Designing a Minibinder for a CarD Family Transcriptional Regulator

An exposed strand edge poses a particular chemical problem. Its backbone groups are already satisfied by water, so a binder must replace those hydrogen bonds while accommodating the mixture of charged and nonpolar side chains nearby. The target here, a CarD family transcriptional regulator from Spirochaetota, presents such an edge flanked by helices.

The target sequence is: MYKLNTYVVYPMYGICKVIGISDSKVNSNLVECYVLECESENITLKVPINRVKEYRIRKIISKAEADELINVLQTKPQDIENNWKIRYQENEEKLRSGNIKDTIEVARSLFTRNKLKELSASEKRLYEKAYMFIVNEISIALKKDKDEIEDIVSNALEKSAKKFKTKPLEKEKLVKENKDNAKKKKKDTKE

The starting minibinder, 65 residues long, is: MISARDFEALIEAAKKDYKVTLFGLGFDDKGYYYLVELQDFDDNDEDSPDKQYYYFVVTSSLLSQ

Computed backbone of the complex, before any changes:
């Protein structure tokens, strides 16, 4: 049973605060519901107490789990799917799972992809959502300011991206990009 | 039935004009059941007869495997 003024995770909207328990009329039946305030989305969710697990609502991770996740966040991302349509669908599904490790993989994958090639607007929104889920939950778990957690998370993502294996593709892309720049698009390469 | 993506888009649009409350009604093999309550921003009556209600079944079958 969740306590008043504590935080929970609702996969669809992320961090929500338990602001009460109220009786709500649903199809003329009076049902006791948690009242959750999802501040980042300005949405109220009422869910019957006995249906919380059905909606995958869960407690905030522990302090120990948050410390572990920061370490996991800086490890090498998984191989990046090249097909953008498949990549988008997989990342969207991971983000909607509510699983924090899946959310971390979305953030690592898209952060690293953005270093290789600018993300589409749709993927940028997925990345920003994943990033905010991670920062918000870790900030609550460690009881630290979001700005401090953002610095930690950003650093971890940079470390993760540096570990990605792209030598064959990266070498090929770098050669192509250098040739394009040398074509005097800006005429910056004074040779 | 409506996809999670389309449902979220509808809720984003509704938030512009209304206070939005989602009632979780259940879950089965078709997806998640929601009743969406819309209330005018300046209406503070919990029992207001002017509230609007819309019922949705939001598929997540691809995610619940």
């Amino acid at each position: 049973m969740y306590k008043l003024n504590t935080y929970v995770v609702y996969p669809m909207y992320g961090i929500c605060k338990v602001i009460g328990i109220s009786d709500s009329k649903v199809n003329s039946n009076l049902v006791e519901c948690y009242v959750l305030e999802c501040e980042s989305e300005n949405i109220t969710l009422k869910v019957p107490i006995n249906r919380v697990k059905e909606y995958r609502i869960r407690k905030i991770i522990s302090k120990a789990e948050a410390d572990e996740l920061i370490n996991v966040l800086q490890t090498k991302p998984q191989d990046i799917e090249n097909n953008w349509k498949i990549r988008y669908q997989e990342n969207e599904e991971k983000l909607r799972s509510g699983n924090i490790k899946d959310t971390i993989e979305v953030a690592r994958s898209l952060f690293t992809r953005n270093k290789l090639k600018e993300l589409s607007a749709s993927e940028k929104r997925l990345y920003e959502k994943a990033y905010m889920f991670i920062v918000n939950e870790i900030s609550i778990a460690l009881k630290k300011d979001k700005d401090e957690i953002e610095d930690i998370v950003s650093n971890a993502l940079e470390k993760s991206a540096k570990k990605f294996k792209t030598k064959p593709l990266e070498k090929e892309k770098l050669v192509k990009e250098n040739k394009d720049n040398a074509k005097k698009k800006k005429k910056d390469t004074k040779e | 039935m409506i996809s999670a993506r389309d449902f979220e888009a509808l809720i984003e649009a509704a938030k512009k004009d209304y206070k939005v409350t989602l009632f979780g009604l259940g879950f089965d093999d078709k997806g998640y059941y929601y009743l969406v309550e819309l209330q005018d921003f300046d209406d503070n009556d919990e029992d207001s007869p002017d509230k609007q209600y819309y019922y949705f079944v939001v598929t997540s079958s691809l995610l619940s495997q």

The binder's first strand pairs with the target backbone at Thr44 and Lys46, its first helix lies against target Met12 and Ile43, and its second strand meets target Tyr55. Each variant is made from, and compared with, the best design so far, called the incumbent. All structures, and all verdicts on whether binding rises, falls or holds, are computed rather than measured.

The first variant combines Thr21Gln, Gly26Glu and Tyr33Phe. Binder Thr21 rests against target Thr44 and Lys46, while the backbones of Gly26 and Tyr33 hydrogen bond to target Tyr55. Predicted affinity decreases sharply, and the binder cannot be placed reliably. A glutamate may not fit where glycine lies, but no substitution can be singled out.

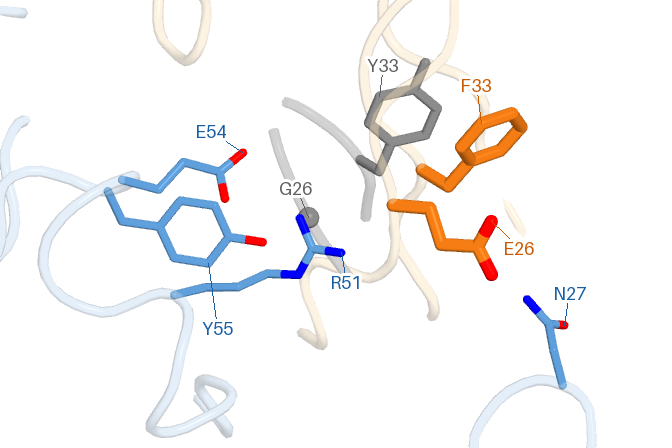
Gly26Glu and Tyr33Phe near target Arg51, Glu54 and Tyr55, with old side chains gray, new ones orange and target residues blue. Only one of the repeated predictions is pictured each time, with dashes for its possible hydrogen bonds; the description keeps to bonds found in a majority of the models.

Ile11Val, Tyr34Leu and Leu63His come next. In the binder, helical Ile11 touches target Ile43, Tyr34 hydrogen bonds to target Tyr10 and leans on Tyr55, and loop residue Leu63 grazes target Arg56. The modelled interaction gets much weaker, with no dependable arrangement. Smaller side chains at 11 and 34 may leave gaps, and leucine cannot supply the tyrosine's hydrogen bond.

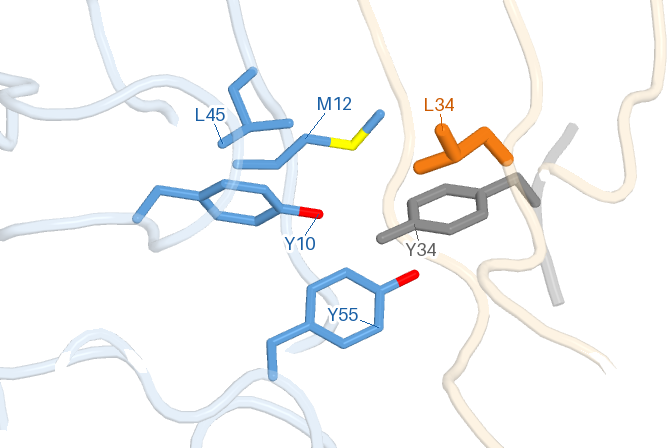
Tyr34Leu beside target Tyr10, Met12, Leu45 and Tyr55.

Lys15Tyr replaces a helix lysine that forms a salt bridge with target Glu41, hydrogen bonds to its backbone and lies against target Ile43. This variant is predicted to bind far more weakly. Its position is uncertain, but loss of the charge pairing is a plausible cause.

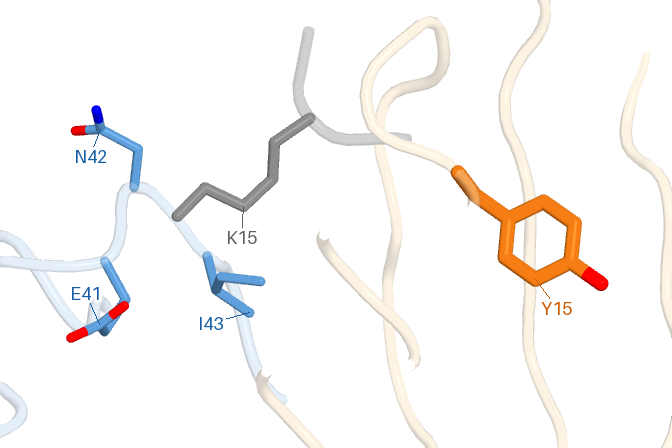
Lys15Tyr laid onto the incumbent's pose, near target Glu41, Asn42 and Ile43.

One turn earlier in the helix, Ile11Ser changes another neighbour of target Ile43. A large decrease in predicted affinity follows, and no clear binding mode emerges. Small, polar serine probably covers that nonpolar side chain poorly.

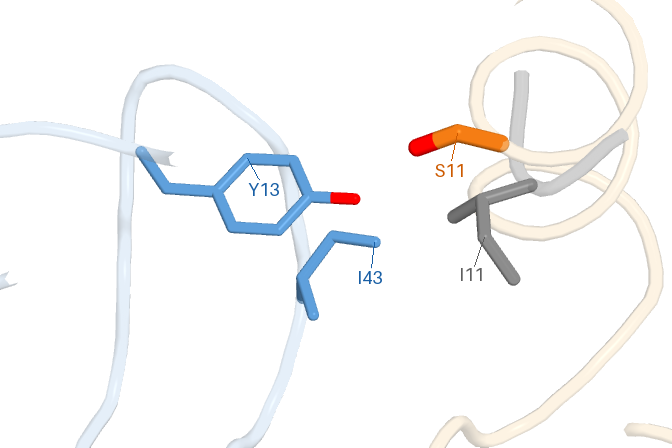
Ile11Ser overlaid on the incumbent's pose, with target Tyr13 and Ile43.

Glu12Asp, Leu22Gly and Leu25Gly are tried together. Binder Glu12 sits near the like charge of target Glu41. On the first strand, Leu22 contacts target Tyr13 and Ile43, Leu25 contacts target Val26, and both make backbone hydrogen bonds. The modelled interaction becomes far weaker and its geometry unreliable. The glycines likely remove packing and loosen the strand.

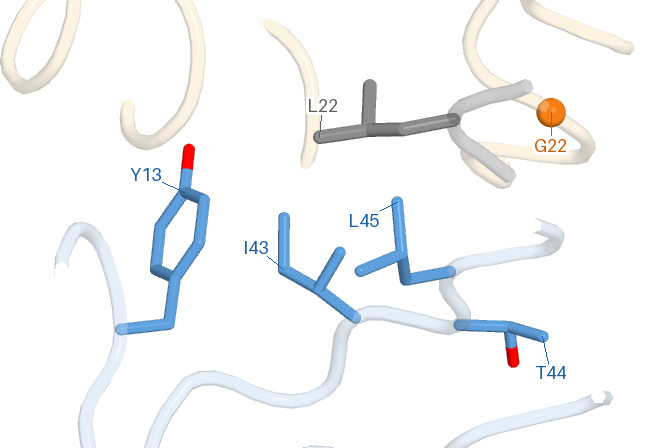
Leu22Gly superimposed on the incumbent's pose, with target Tyr13, Ile43, Thr44 and Leu45.

Another variant joins Glu8Asn to Leu22Met and Tyr33Trp. Binder Glu8 reaches from the helix to touch target Met12 and form salt bridges with Arg96 and Lys129. Binder Leu22 pairs with the target strand, and the Tyr33 backbone bonds to target Tyr55. Binding is predicted to be much weaker, without a trustworthy pose. The lost negative charge is one possible cause.

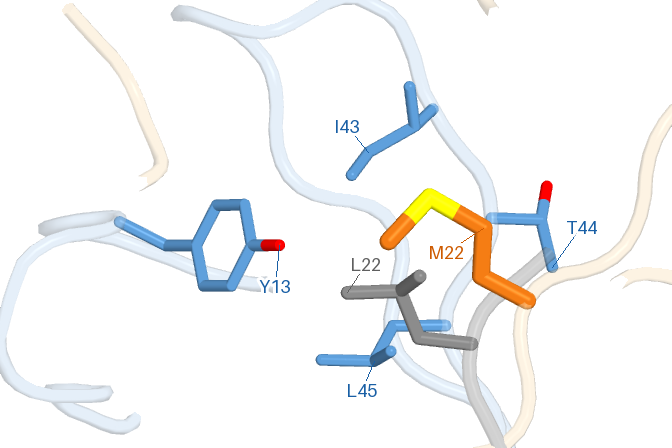
Leu22Met among target Tyr13, Ile43, Thr44 and Leu45.

Ala4Trp, Arg5Tyr and Tyr34Phe alter the start of the helix and the second strand. Binder Ala4 touches target Arg96, Arg5 skims target Tyr88, Glu92 and Arg96, and Tyr34 bonds to target Tyr10. Predicted affinity decreases. The tryptophan reaches target Met12, Tyr13 and Arg96, and the new tyrosine meets target Arg125, but the phenylalanine only brushes target Tyr10 and Tyr13. Binder Glu8 and Ile11 also lose their respective contacts with target Met12 and Ile43, so the gains apparently fail to repay the losses.

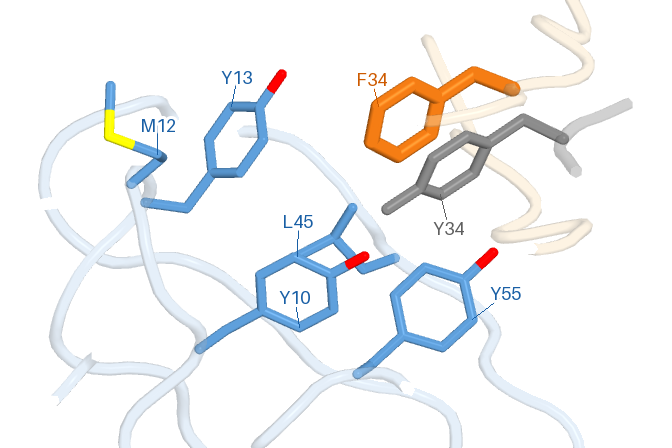
Tyr34Phe with target Tyr10, Tyr13 and Tyr55.

Leu25Trp is paired with Ser64Gln. The leucine lies against target Val26, its backbone bonded to target Arg51 and Tyr55, whereas the loop serine has no lasting contact. The modelled interaction weakens greatly, leaving the placement unresolved. Excess bulk at position 25 seems the likelier explanation.

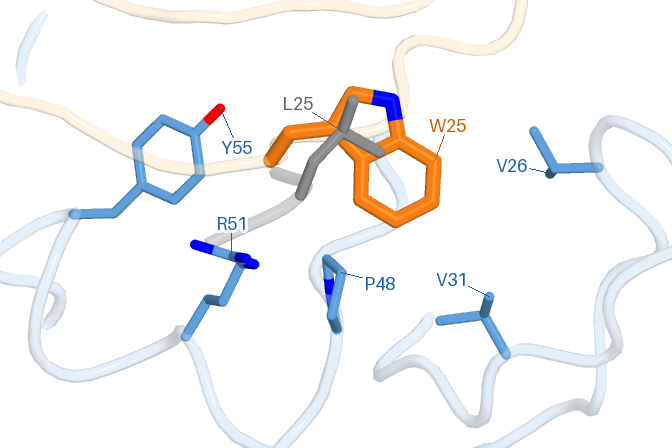
Leu25Trp near target Val26, Pro48, Arg51 and Tyr55.

Glu8Asp shortens the binder side chain that pairs with target Arg96 and Lys129 while keeping its charge. Predicted affinity falls steeply, and the complex is poorly defined. Charge alone appears insufficient here, and the reach of glutamate probably matters.

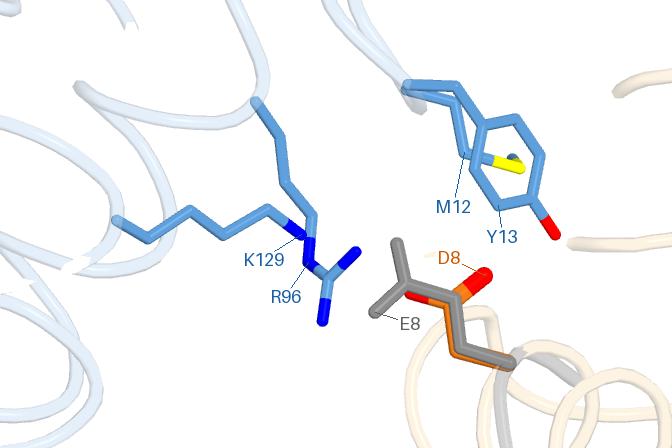
Glu8Asp laid onto the incumbent's pose, beside target Met12, Arg96 and Lys129.

Ile11Tyr and Thr21Tyr introduce aromatic rings where the binder touches target Ile43, Thr44 and Lys46. The variant is expected to bind much more weakly, and no convincing pose is found. Either ring could crowd the interface.

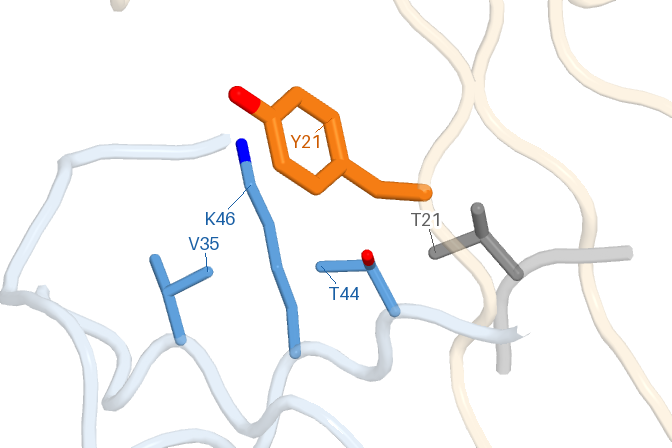
Thr21Tyr with target Val35, Thr44 and Lys46.

Arg5Tyr now appears alone, replacing the arginine that lightly touches target Tyr88, Glu92 and Arg96. The modelled interaction gets weaker. Tyrosine makes only glancing contact with target Tyr88, Arg96 and Arg125, and may forfeit an attraction to Glu92. This substitution could therefore account for the earlier loss with Ala4Trp and Tyr34Phe.

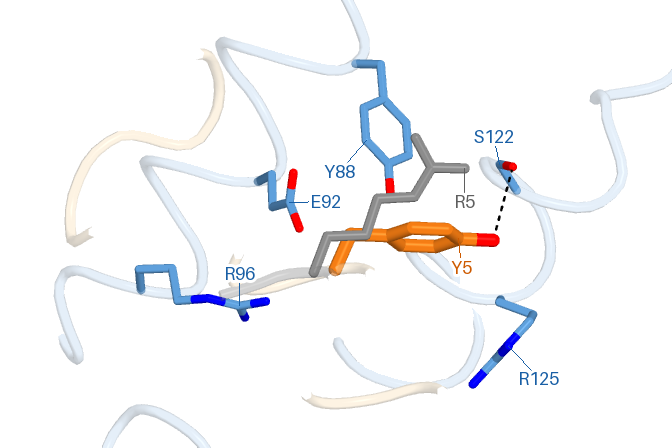
Arg5Tyr near target Tyr88, Glu92, Arg96 and Arg125.

Phe23Tyr and Phe27Lys both lie on the binder's first strand. Phe23 rests on target Ser24 and Lys46, and Phe27 meets target Glu54 through packing and a backbone hydrogen bond. Predicted affinity increases, and this variant becomes the incumbent. Both new residues keep the old contacts, while binder Leu22 loses touch with target Tyr13, so the contacts do not explain the gain. Lysine may complement the acidic Glu54, or tyrosine may suit its polar neighbours.

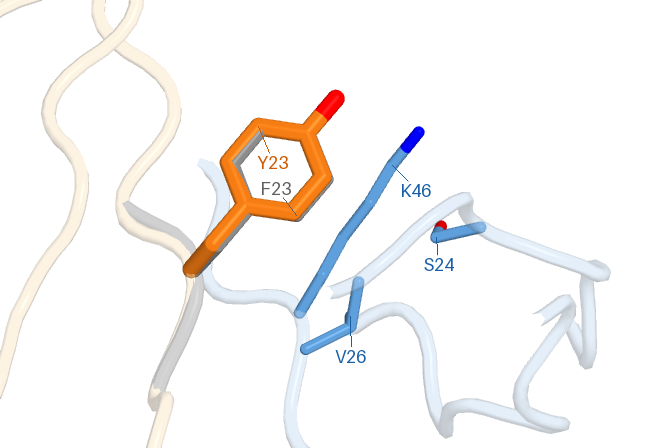
Phe23Tyr beside target Ser24, Val26 and Lys46.

Gly24Leu adds a side chain where the binder makes only backbone contact, by hydrogen bonding to target Lys46. The variant is predicted to bind more tightly and is carried forward. Leucine keeps that pairing and settles against target Leu45, Val47 and Tyr55, probably burying nonpolar surface that glycine leaves open. Nearby, binder Leu25 recovers its backbone bond to target Arg51, and binder Tyr23 parts from target Ser24.

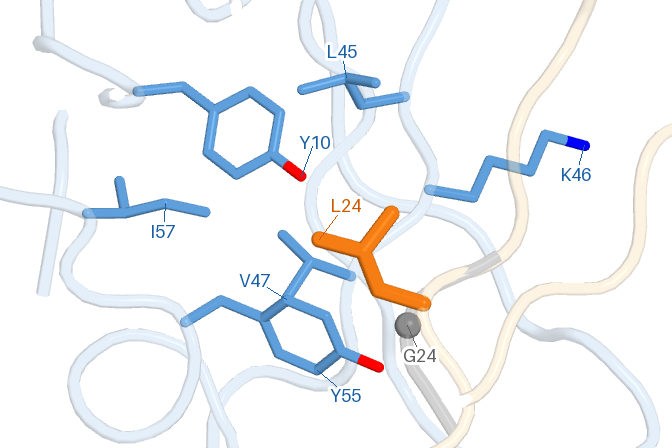
Gly24Leu among target Leu45, Lys46, Val47 and Tyr55.

Phe7Tyr, Tyr23Phe and Tyr34Phe each add or remove a hydroxyl. Binder Phe7 touches target Met12, Tyr23 touches target Lys46, and Tyr34 bonds to target Tyr10 while contacting Tyr55. Computed affinity drops markedly, with no reliable structure to interpret. A polar group beside methionine or the missing bond to Tyr10 could contribute, as could the reversion at 23.

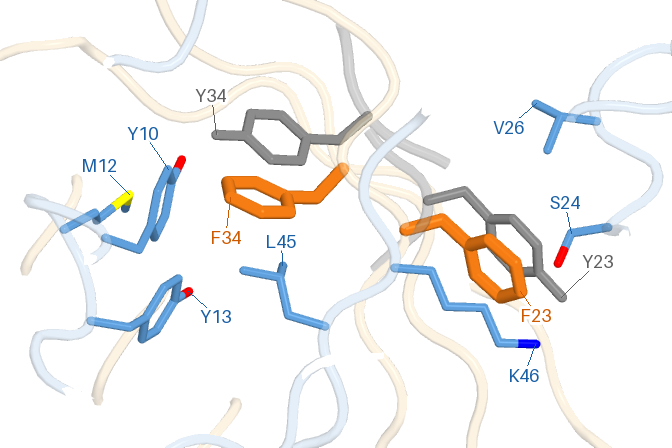
Tyr34Phe and Tyr23Phe with target Tyr10, Ser24, Leu45 and Lys46.

Leu24Phe and Ser61Tyr enlarge the leucine facing target Leu45, Val47 and Tyr55 and a loop serine that hydrogen bonds to target Glu93. The modelled interaction is far weaker, and the binder's location becomes uncertain. Phenylalanine may overfill the nonpolar site, although the loop change may equally be responsible.

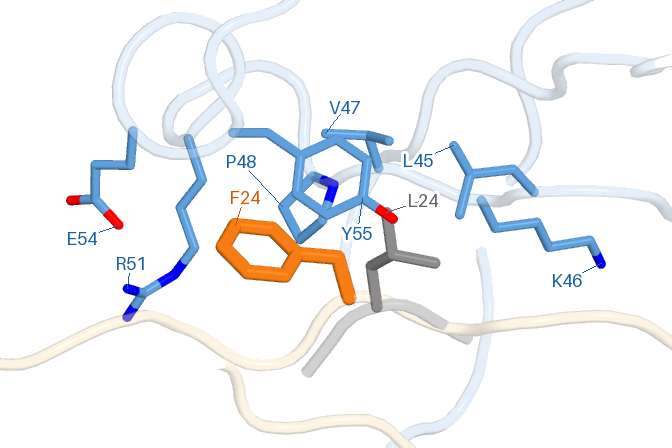
Leu24Phe near target Leu45, Val47, Pro48 and Tyr55.

Ala4Pro is combined with the loop substitutions Ser60Glu and Leu62Asn. Binder Ala4 contacts target Arg96, Ser60 has no consistent partner, and Leu62 just reaches target Glu93. The modelled interaction gets stronger, making this the incumbent. Proline retains the Arg96 contact, glutamate grazes target Arg56, and asparagine hydrogen bonds to target Glu92, though binder Lys27 no longer rests against target Glu54. The new bond may help, as may proline's rigidity near the start of a helix, but neither is tested alone.

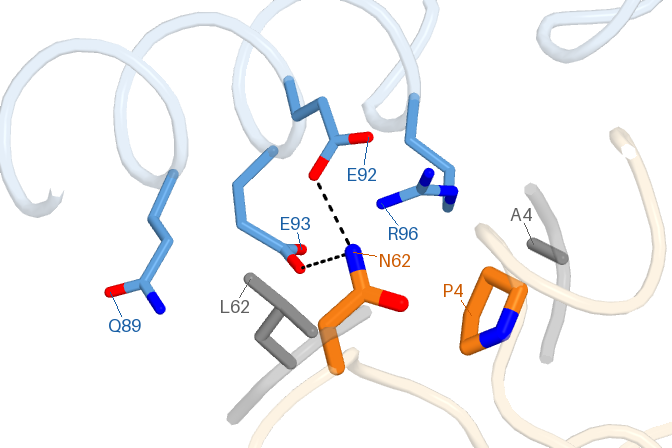
Leu62Asn and Ala4Pro with target Gln89, Glu92, Glu93 and Arg96.

Tyr33His changes a second-strand residue whose backbone bonds to target Tyr55. Predicted affinity is essentially unchanged, and the incumbent stays. Histidine preserves the bond, which presumably depends little on which of these two side chains is present.

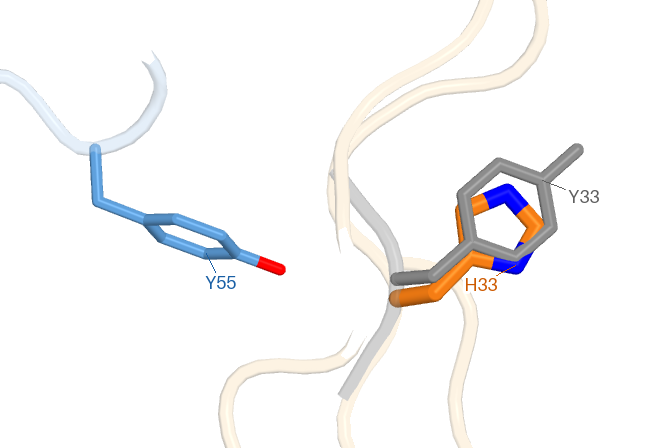
Tyr33His beside target Tyr55.

The best design overall carries Ala4Pro, Phe23Tyr, Gly24Leu, Phe27Lys, Ser60Glu and Leu62Asn. It is predicted to bind far more tightly than the starting design, with a confidently modelled interface.

Its sequence is: MISPRDFEALIEAAKKDYKVTLYLLGKDDKGYYYLVELQDFDDNDEDSPDKQYYYFVVTESNLSQ

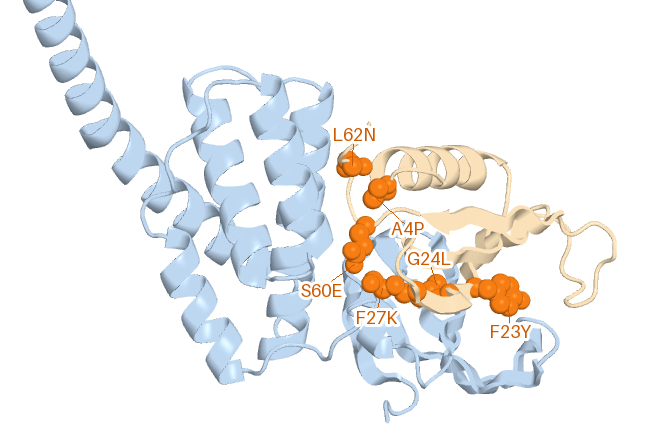
The final complex, with the target pale blue, the binder pale orange and side chains that differ from the start as orange spheres.

The predictions favor a binder that pairs with target Thr44 and Lys46 through the backbone of positions 20, 22 and 24, and offers further backbone bonds to target Tyr55. Leucine at 24, covering target Leu45, Val47 and Tyr55, is the only gain traced to a single substitution. On the binder helix, single substitutions support arginine at 5, which forms a salt bridge with target Glu92 in the final model, glutamate at 8 for target Lys129, and lysine at 15 for target Glu41. Isoleucine is preferred to serine at 11, although it is not among the final contacts.

Evidence from combined substitutions is less certain. It favors binder Phe7 against target Met12, a compact Thr21, leucines at 22 and 25, and Tyr34 bonded to target Tyr10, along with Pro4, Tyr23, Lys27 and polar loop residues facing target Glu92 and Glu93. Position 33 tolerates histidine. The predictions argue against shortening or neutralizing the helix's salt-bridging side chains, replacing strand leucines with glycine, and, more tentatively, placing large aromatic rings at 11, 21, 24 or 25.